An arginine projected from a strand of the large ribosomal subunit protein bL21, a positive charge in a site otherwise largely hydrophobic, polar or acidic. Against this target lay a helical minibinder of 64 residues. All structures and outcomes described here were computed, not measured.

Target sequence: MYAVVETGGKQYRVQEGDSLVVERLDAPADGEVALERVLLVADGETCKVGTPVVDGARVVARVEKHLRGPKVTVFTYKAKKNQHRKLGHRQELTRLRIEKIEG

Starting binder, the first working design: SARSARLMRTYSLFIEVMNDMLEERAALRARGEGTSERARRIDRSFERIREDFRRRYAEVAAAD

Computed backbone of the complex, before any changes:
Amino acid sequence: MYAVVETGGKQYRVQEGDSLVVERLDAPADGEVALERVLLVADGETCKVGTPVVDGARVVARVEKHLRGPKVTVFTYKAKKNQHRKLGHRQELTRLRIEKIEG
Amino acid sequence: SARSARLMRTYSLFIEVMNDMLEERAALRARGEGTSERARRIDRSFERIREDFRRRYAEVAAAD
């Protein structure tokens, strides 16, 4: 059984047992969350397509940890100008374990 | 546009999820079973996905 879920403006194909890294979710480590924006559920026999989401579907996941993406540091030098644009961004992320697809 | 790119990515994921059914459908057709109940069920699932994509794409194009 597979689902396509949307969280943090991004879409992911998932199945039970998958490990998934998404935009930071507000839940404690080892806590349970539900991903409720399920765009498609396929159970090997039929396929439910959301309009825009599949009503009554959800993906239950466990928060394994919260983490930050790699620091991206870009040196820019403009001979005519001193540019101090900050380029050291680290994205806040959450690693999930997909436990159950309901729908 | 960002909406269009999101739609195309979403559709690509839908097709990836359906990949095993695509292979099964091709096998059924190769065996002359393209009109079996299983083959028709797979076809209906794909038609629903295609219809949904066309509708959403038209909405995105009209909004842009």

## Mutant 1: T10I+R38G

On the binder's first helix, Thr10 grazed target Gln11 and Leu39; on its second, Arg38 hydrogen-bonded to the backbone of target Gly44 and Glu45. Bearing T10I+R38G, the binder was predicted to bind less strongly. No reliable pose emerged, perhaps because glycine removed those bonds and favored helix fraying.

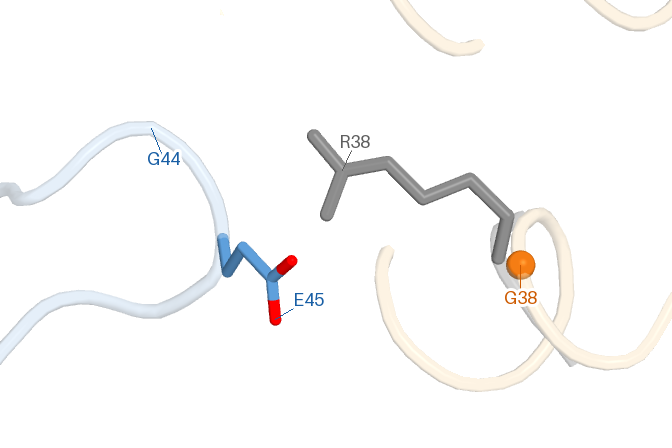
R38G beside target Gly44 and Glu45, with the old side chain gray, the new residue orange and the target blue. Here and below, any dashes link polar atoms that lie close in one sampled model; the text follows the consensus of the predictions, so the two can differ.

## Mutant 2: R3E+S45E

Binder Arg3 had no steady partner, and Ser45, on the second helix, brushed target Thr46 and Cys47. Grafting on R3E+S45E loosened the predicted grip. The pose was uncertain, but the new carboxylate at position 45 may have been repelled by target Glu45.

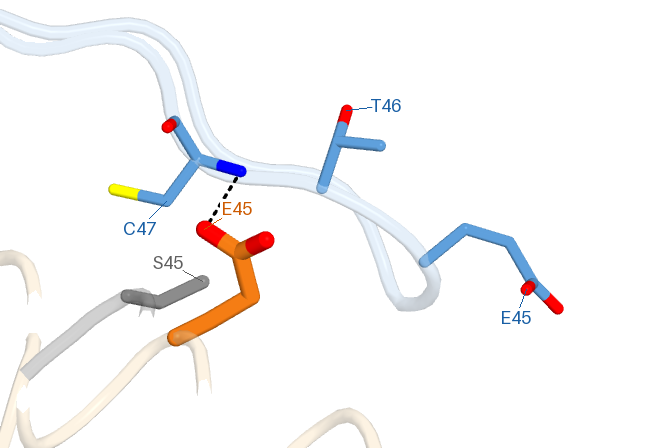
S45E beside target Glu45, Thr46 and Cys47.

## Mutant 3: F14I+R38L

Binder Phe14 rested on target Val4, Leu39 and Leu40, while Arg38 held the target's Gly44–Glu45 loop. For F14I+R38L, the predicted outcome was a loss of affinity. No pose was dependable; poorer hydrophobic coverage or missing hydrogen bonds could have been responsible.

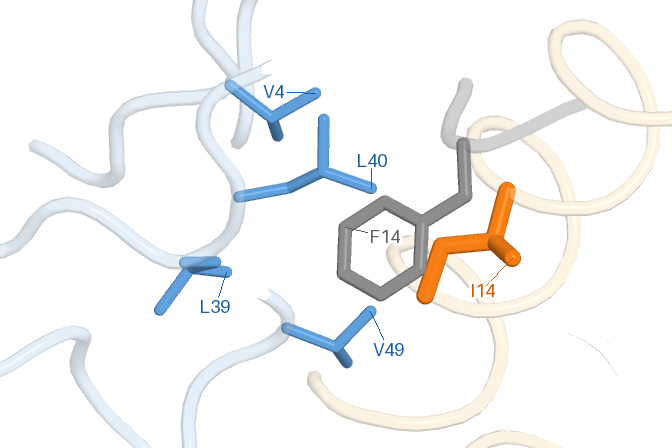
F14I among target Val4, Leu39, Leu40 and Val49.

## Mutant 4: R3E+R6Y

Early in the first helix, Arg3 lacked a stable contact and Arg6 leaned on target Gln11. With R3E+R6Y, the binder was predicted to bind more strongly, and it became the working design. Binder Tyr6 packed against and hydrogen-bonded to target Glu6 and Gln11, and the latter also gained contacts with binder Arg9 and Thr10. Binder Glu3 found no partner, so the tyrosine's flat ring and hydroxyl offered the likelier explanation, although neither mutation was tested alone.

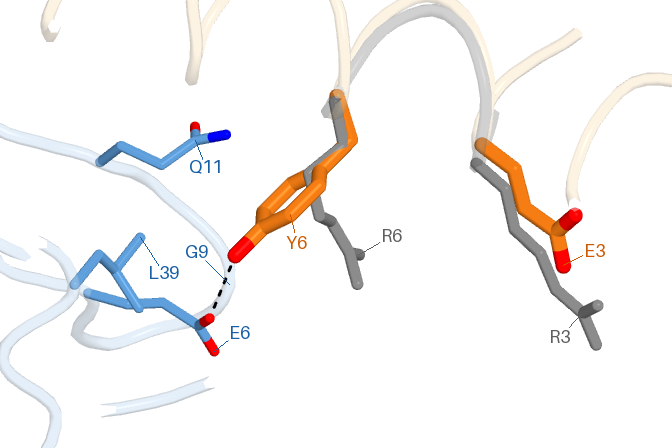
R3E+R6Y with target Glu6, Gly9, Gln11 and Leu39.

## Mutant 5: E24K+S45E

Binder Glu24 and Ser45 only skimmed target Gly44 and Cys47, respectively. Adding E24K+S45E to the working design greatly loosened its modelled grip. The binder could not be placed reliably, again possibly because an acid now faced the target's acidic loop.

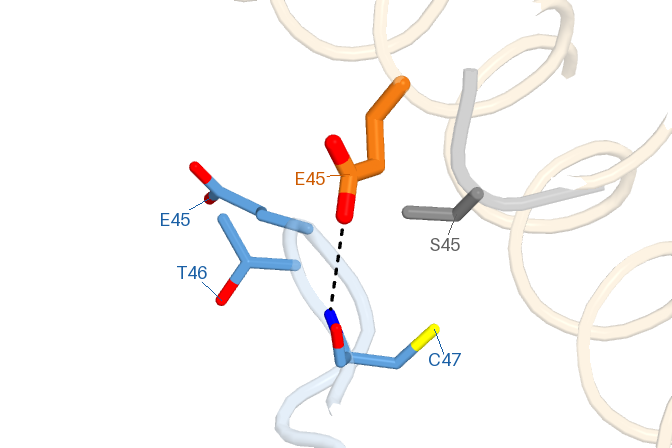
S45E near target Glu45, Thr46 and Cys47.

## Mutant 6: E24K+L28R

Late in the first helix, Glu24 scarcely reached target Gly44, and Leu28 made no lasting contact. For E24K+L28R, the prediction was a large gain of affinity, and both mutations joined the working design.

The pose shifted. Binder Lys24 and Asp20 hydrogen-bonded to target Tyr2, and Asp20 formed a salt bridge with target Arg13. Binder Arg38 lost its bonds to the loop backbone but paired with target Glu45. Binder Arg28 had no steady partner, though added positive charge may have suited the acidic site. Since E24K also appeared in the preceding mutant, S45E became the likelier cause of that loss.

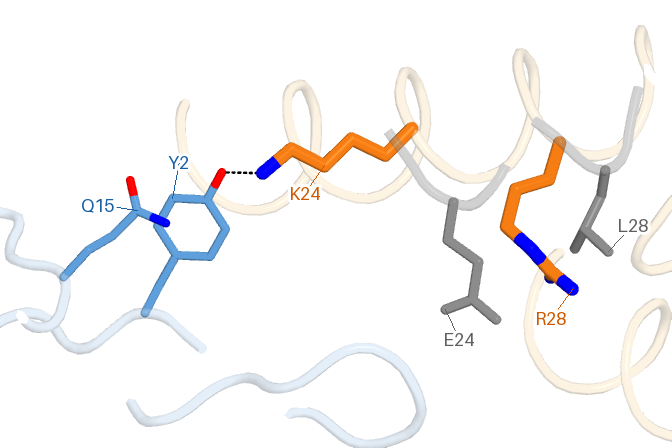
E24K+L28R with target Tyr2 and Gln15, the old binder laid onto the new pose.

## Mutant 7: L13T+M21Y

Binder Leu13 nestled against target Val4, Gln11 and Tyr12, and Met21 against target Tyr2 and Ala42 through Gly44. Bearing L13T+M21Y, the binder was expected to bind far less strongly. No clear pose remained. Threonine may have been too small and polar, or tyrosine too bulky.

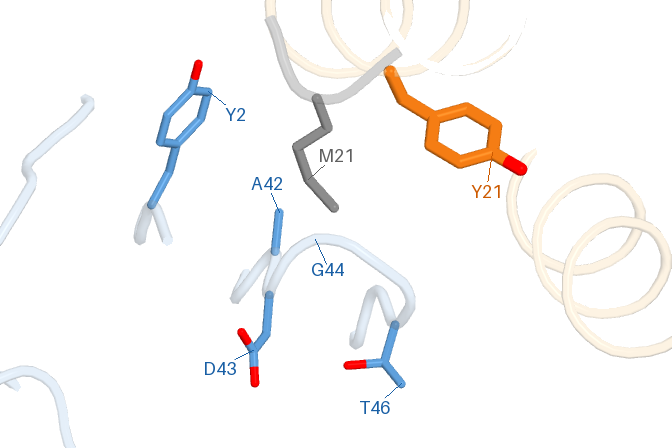
M21Y beside target Tyr2, Ala42, Asp43 and Gly44.

## Mutant 8: D20E+I42A

Binder Asp20 linked target Tyr2 and Arg13, while Ile42 touched target Glu45. Grafting on D20E+I42A weakened the computed grip. Binder Glu20 kept the salt bridge but lost the hydrogen bond to Tyr2, suggesting that the longer acid fitted less well. Binder Ala42 also fell out of contact.

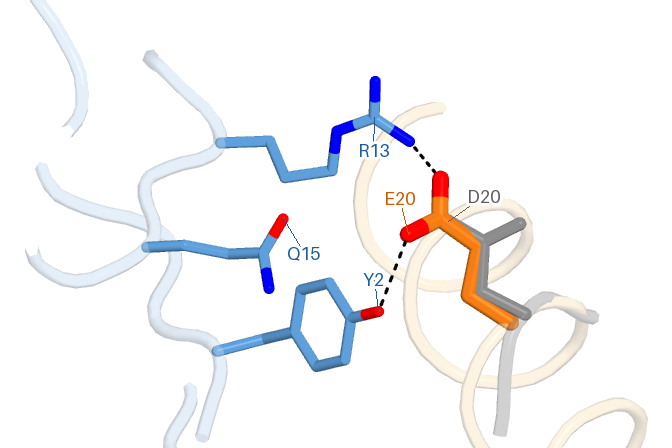
D20E with target Tyr2, Arg13 and Gln15.

## Mutant 9: V17M+R38Y

Binder Val17 sat against target Tyr2, Arg13 and Leu40, and Arg38 paired with target Glu45. V17M+R38Y brought a large predicted loss of affinity. Methionine additionally reached target Ala3 and Val4, but binder Leu13 and Met21 lost some packing, perhaps through crowding. Tyrosine could not replace the salt bridge.

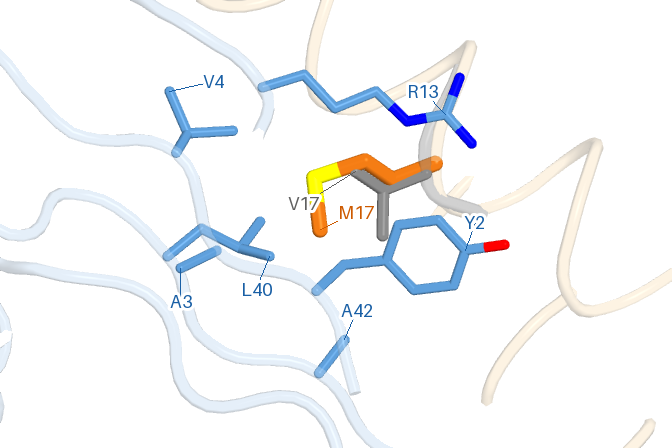
V17M among target Tyr2, Ala3, Val4, Arg13 and Leu40.

## Mutant 10: L13V+K24W

Binder Leu13 spanned target Val4, Gln11 and Tyr12, and Lys24 bonded to target Tyr2. Carrying L13V+K24W, the binder was predicted to bind much more weakly. Valine reached only Val4, tryptophan traded the hydrogen bond for contact with target Gly44, and binder Arg9 released Gln11. Either mutation could have been costly.

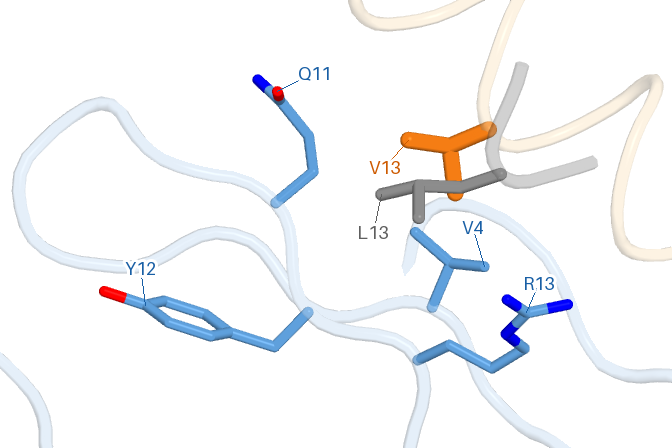
L13V against target Val4, Gln11, Tyr12 and Arg13.

## Mutant 11: L13R+F46Y

Binder Leu13 lay on the target's strands, and Phe46, on the second helix, lined target Gly44 through Thr46. Introducing L13R+F46Y sharply loosened the predicted grip. No trustworthy pose resulted; burying either a charge or a hydroxyl may have been unfavorable.

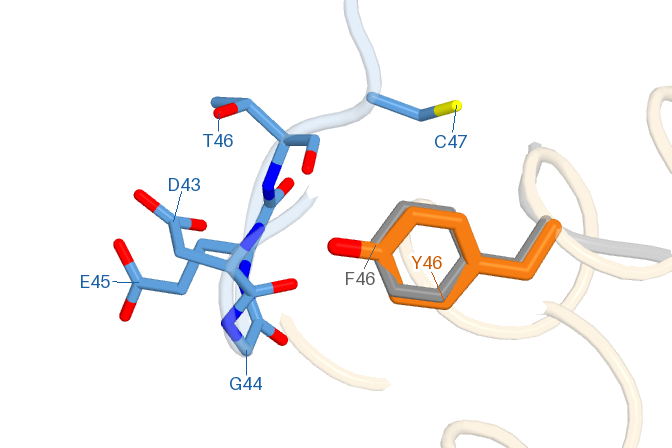
F46Y, laid onto the earlier pose, beside target Asp43 through Cys47.

## Mutant 12: Y6Q+F14I

Binder Tyr6 engaged target Glu6 and Gln11, and Phe14 covered target Val4, Leu39 and Leu40. For Y6Q+F14I, the computed outcome was lower affinity. Glutamine bonded instead to the backbone of target Gly9, and isoleucine retained only Leu40. Apparently neither matched the breadth of an aromatic ring.

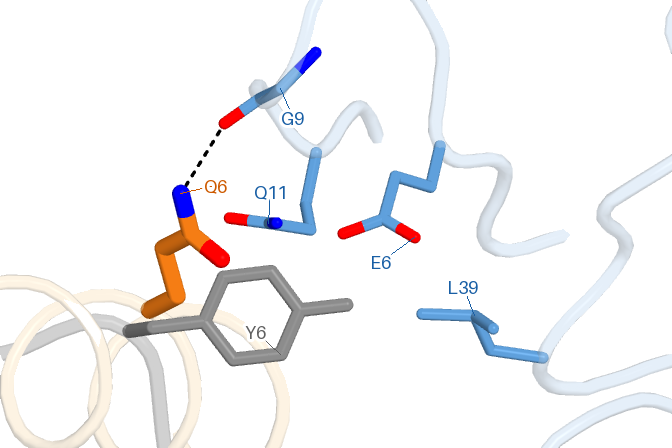
Y6Q with target Glu6, Gly9, Gln11 and Leu39.

## Mutant 13: Y6N+R9Y

Binder Tyr6 and Arg9 both held target Gln11, with Tyr6 also contacting target Glu6. Bearing Y6N+R9Y, the binder was modelled as binding far less strongly. Asparagine bonded to Gln11 but missed Glu6, while binder Tyr9 reproduced the arginine's contacts. Lost packing or charge may have mattered, but the contacts hardly explained so large a drop.

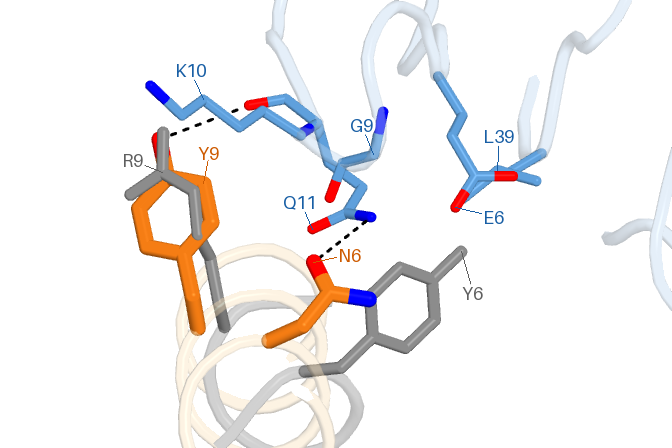
Y6N+R9Y near target Glu6, Gly9, Lys10 and Gln11.

## Mutant 14: Y6R+L13N

Binder Tyr6 and Leu13 both packed against target Gln11, with Leu13 also covering target Val4 and Tyr12. Grafting on Y6R+L13N greatly weakened the expected grip. The pose was unresolved, though polar asparagine was plausibly a poor partner for Val4.

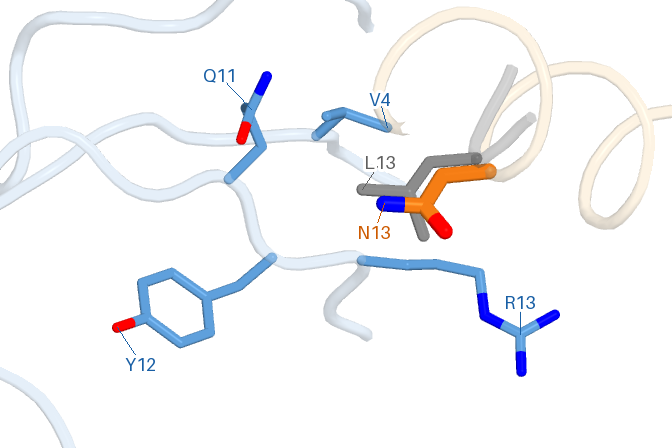
L13N, laid onto the earlier pose, with target Val4, Gln11 and Tyr12.

## Mutant 15: R9Q+R38D

Binder Arg9 bonded to the backbone of target Gln11, and Arg38 paired with target Glu45. For R9Q+R38D, the prediction was a steep loss of affinity. Glutamine kept the packing without the bond, and aspartate set a like charge beside Glu45, probably turning attraction into repulsion. Binder Asp20 also lost its salt bridge.

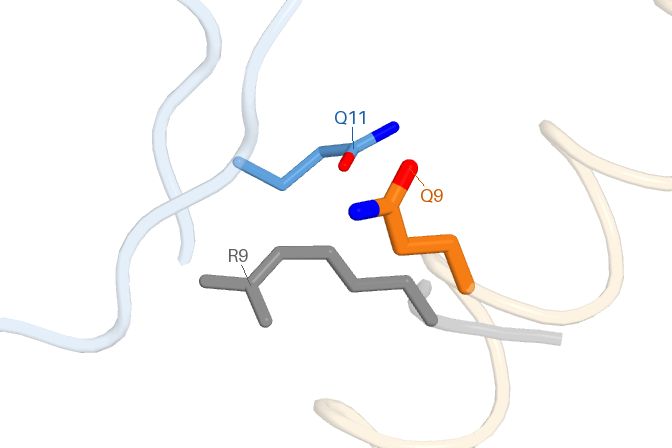
R9Q beside target Gln11.

## Mutant 16: Y6R+T10R

Binder Tyr6 and Thr10 each hydrogen-bonded to target Gln11. With Y6R+T10R, the binder was predicted to bind far more weakly. No convincing pose emerged; long cationic side chains a helical turn apart may have disrupted this network.

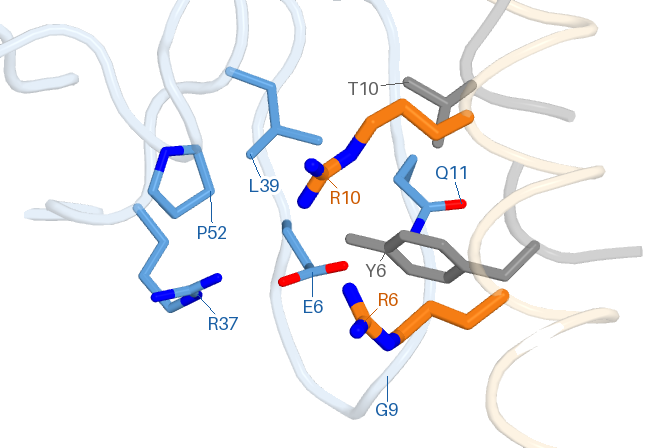
Y6R+T10R near target Glu6, Gln11, Arg37 and Leu39.

## Mutant 17: Y6R+F46L

Binder Tyr6 held target Glu6 and Gln11, and Phe46 lay along the acidic loop. Grafting on Y6R+F46L left the predicted grip about the same, and the working design was retained. Arginine formed a salt bridge with Glu6 but approached target Arg37; leucine touched only target Glu45, while binder Phe53 gained target Cys47. Gains and losses may have balanced, suggesting that L13N and T10R drove the earlier declines involving Y6R.

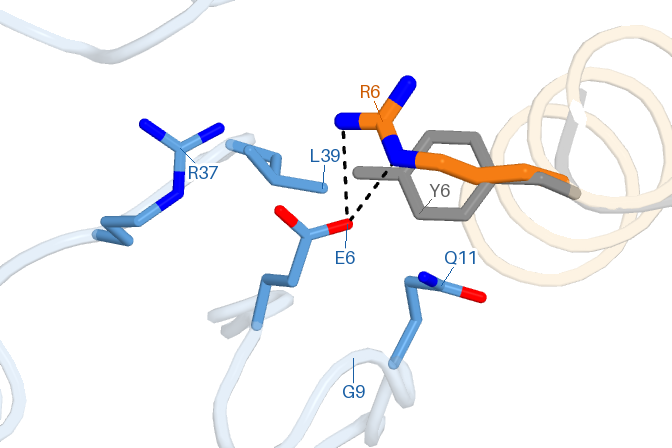
Y6R with target Glu6, Gln11 and Arg37.

## The final design and its site

The best design carried R3E+R6Y+E24K+L28R and was predicted to bind far more strongly than the starting binder.

Final sequence: SAESAYLMRTYSLFIEVMNDMLEKRAARRARGEGTSERARRIDRSFERIREDFRRRYAEVAAAD

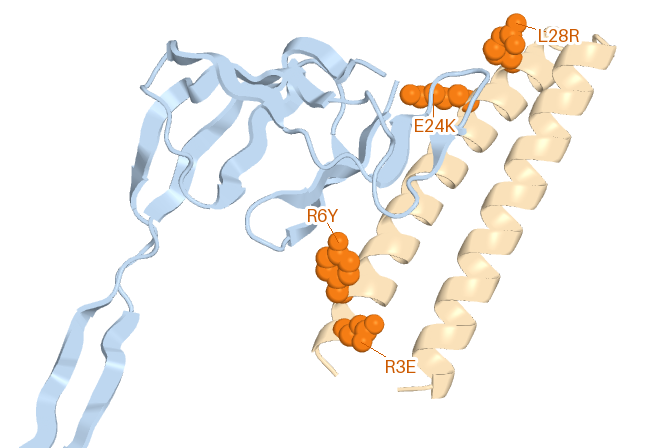
The final complex, with the target pale blue, the binder pale orange and the mutated side chains as orange spheres.

The predictions favored a first helix with a hydrophobic center, Leu13, Phe14 and Val17, over target Val4, Leu39 and Leu40. At one end, binder Tyr6, Arg9 and Thr10 supplied hydrogen bonds around target Gln11, although arginine at position 6 was tolerated in one pairing. At the other, binder Glu16 and the short acid Asp20 met target Arg13, while Asp20, flexible Met21 and the hydrogen-bond donor Lys24 engaged target Tyr2. The second helix offered positive Arg38 to target Glu45, with nonpolar packing from binder positions 42, 46, 49 and 53.

Because mutations came in pairs, individual preferences remained inferences. The predictions disfavored smaller or polar replacements for binder Leu13, loss of the ring at 14, loss of arginine at 38, and acids at 38 or 45 facing the target's acidic loop.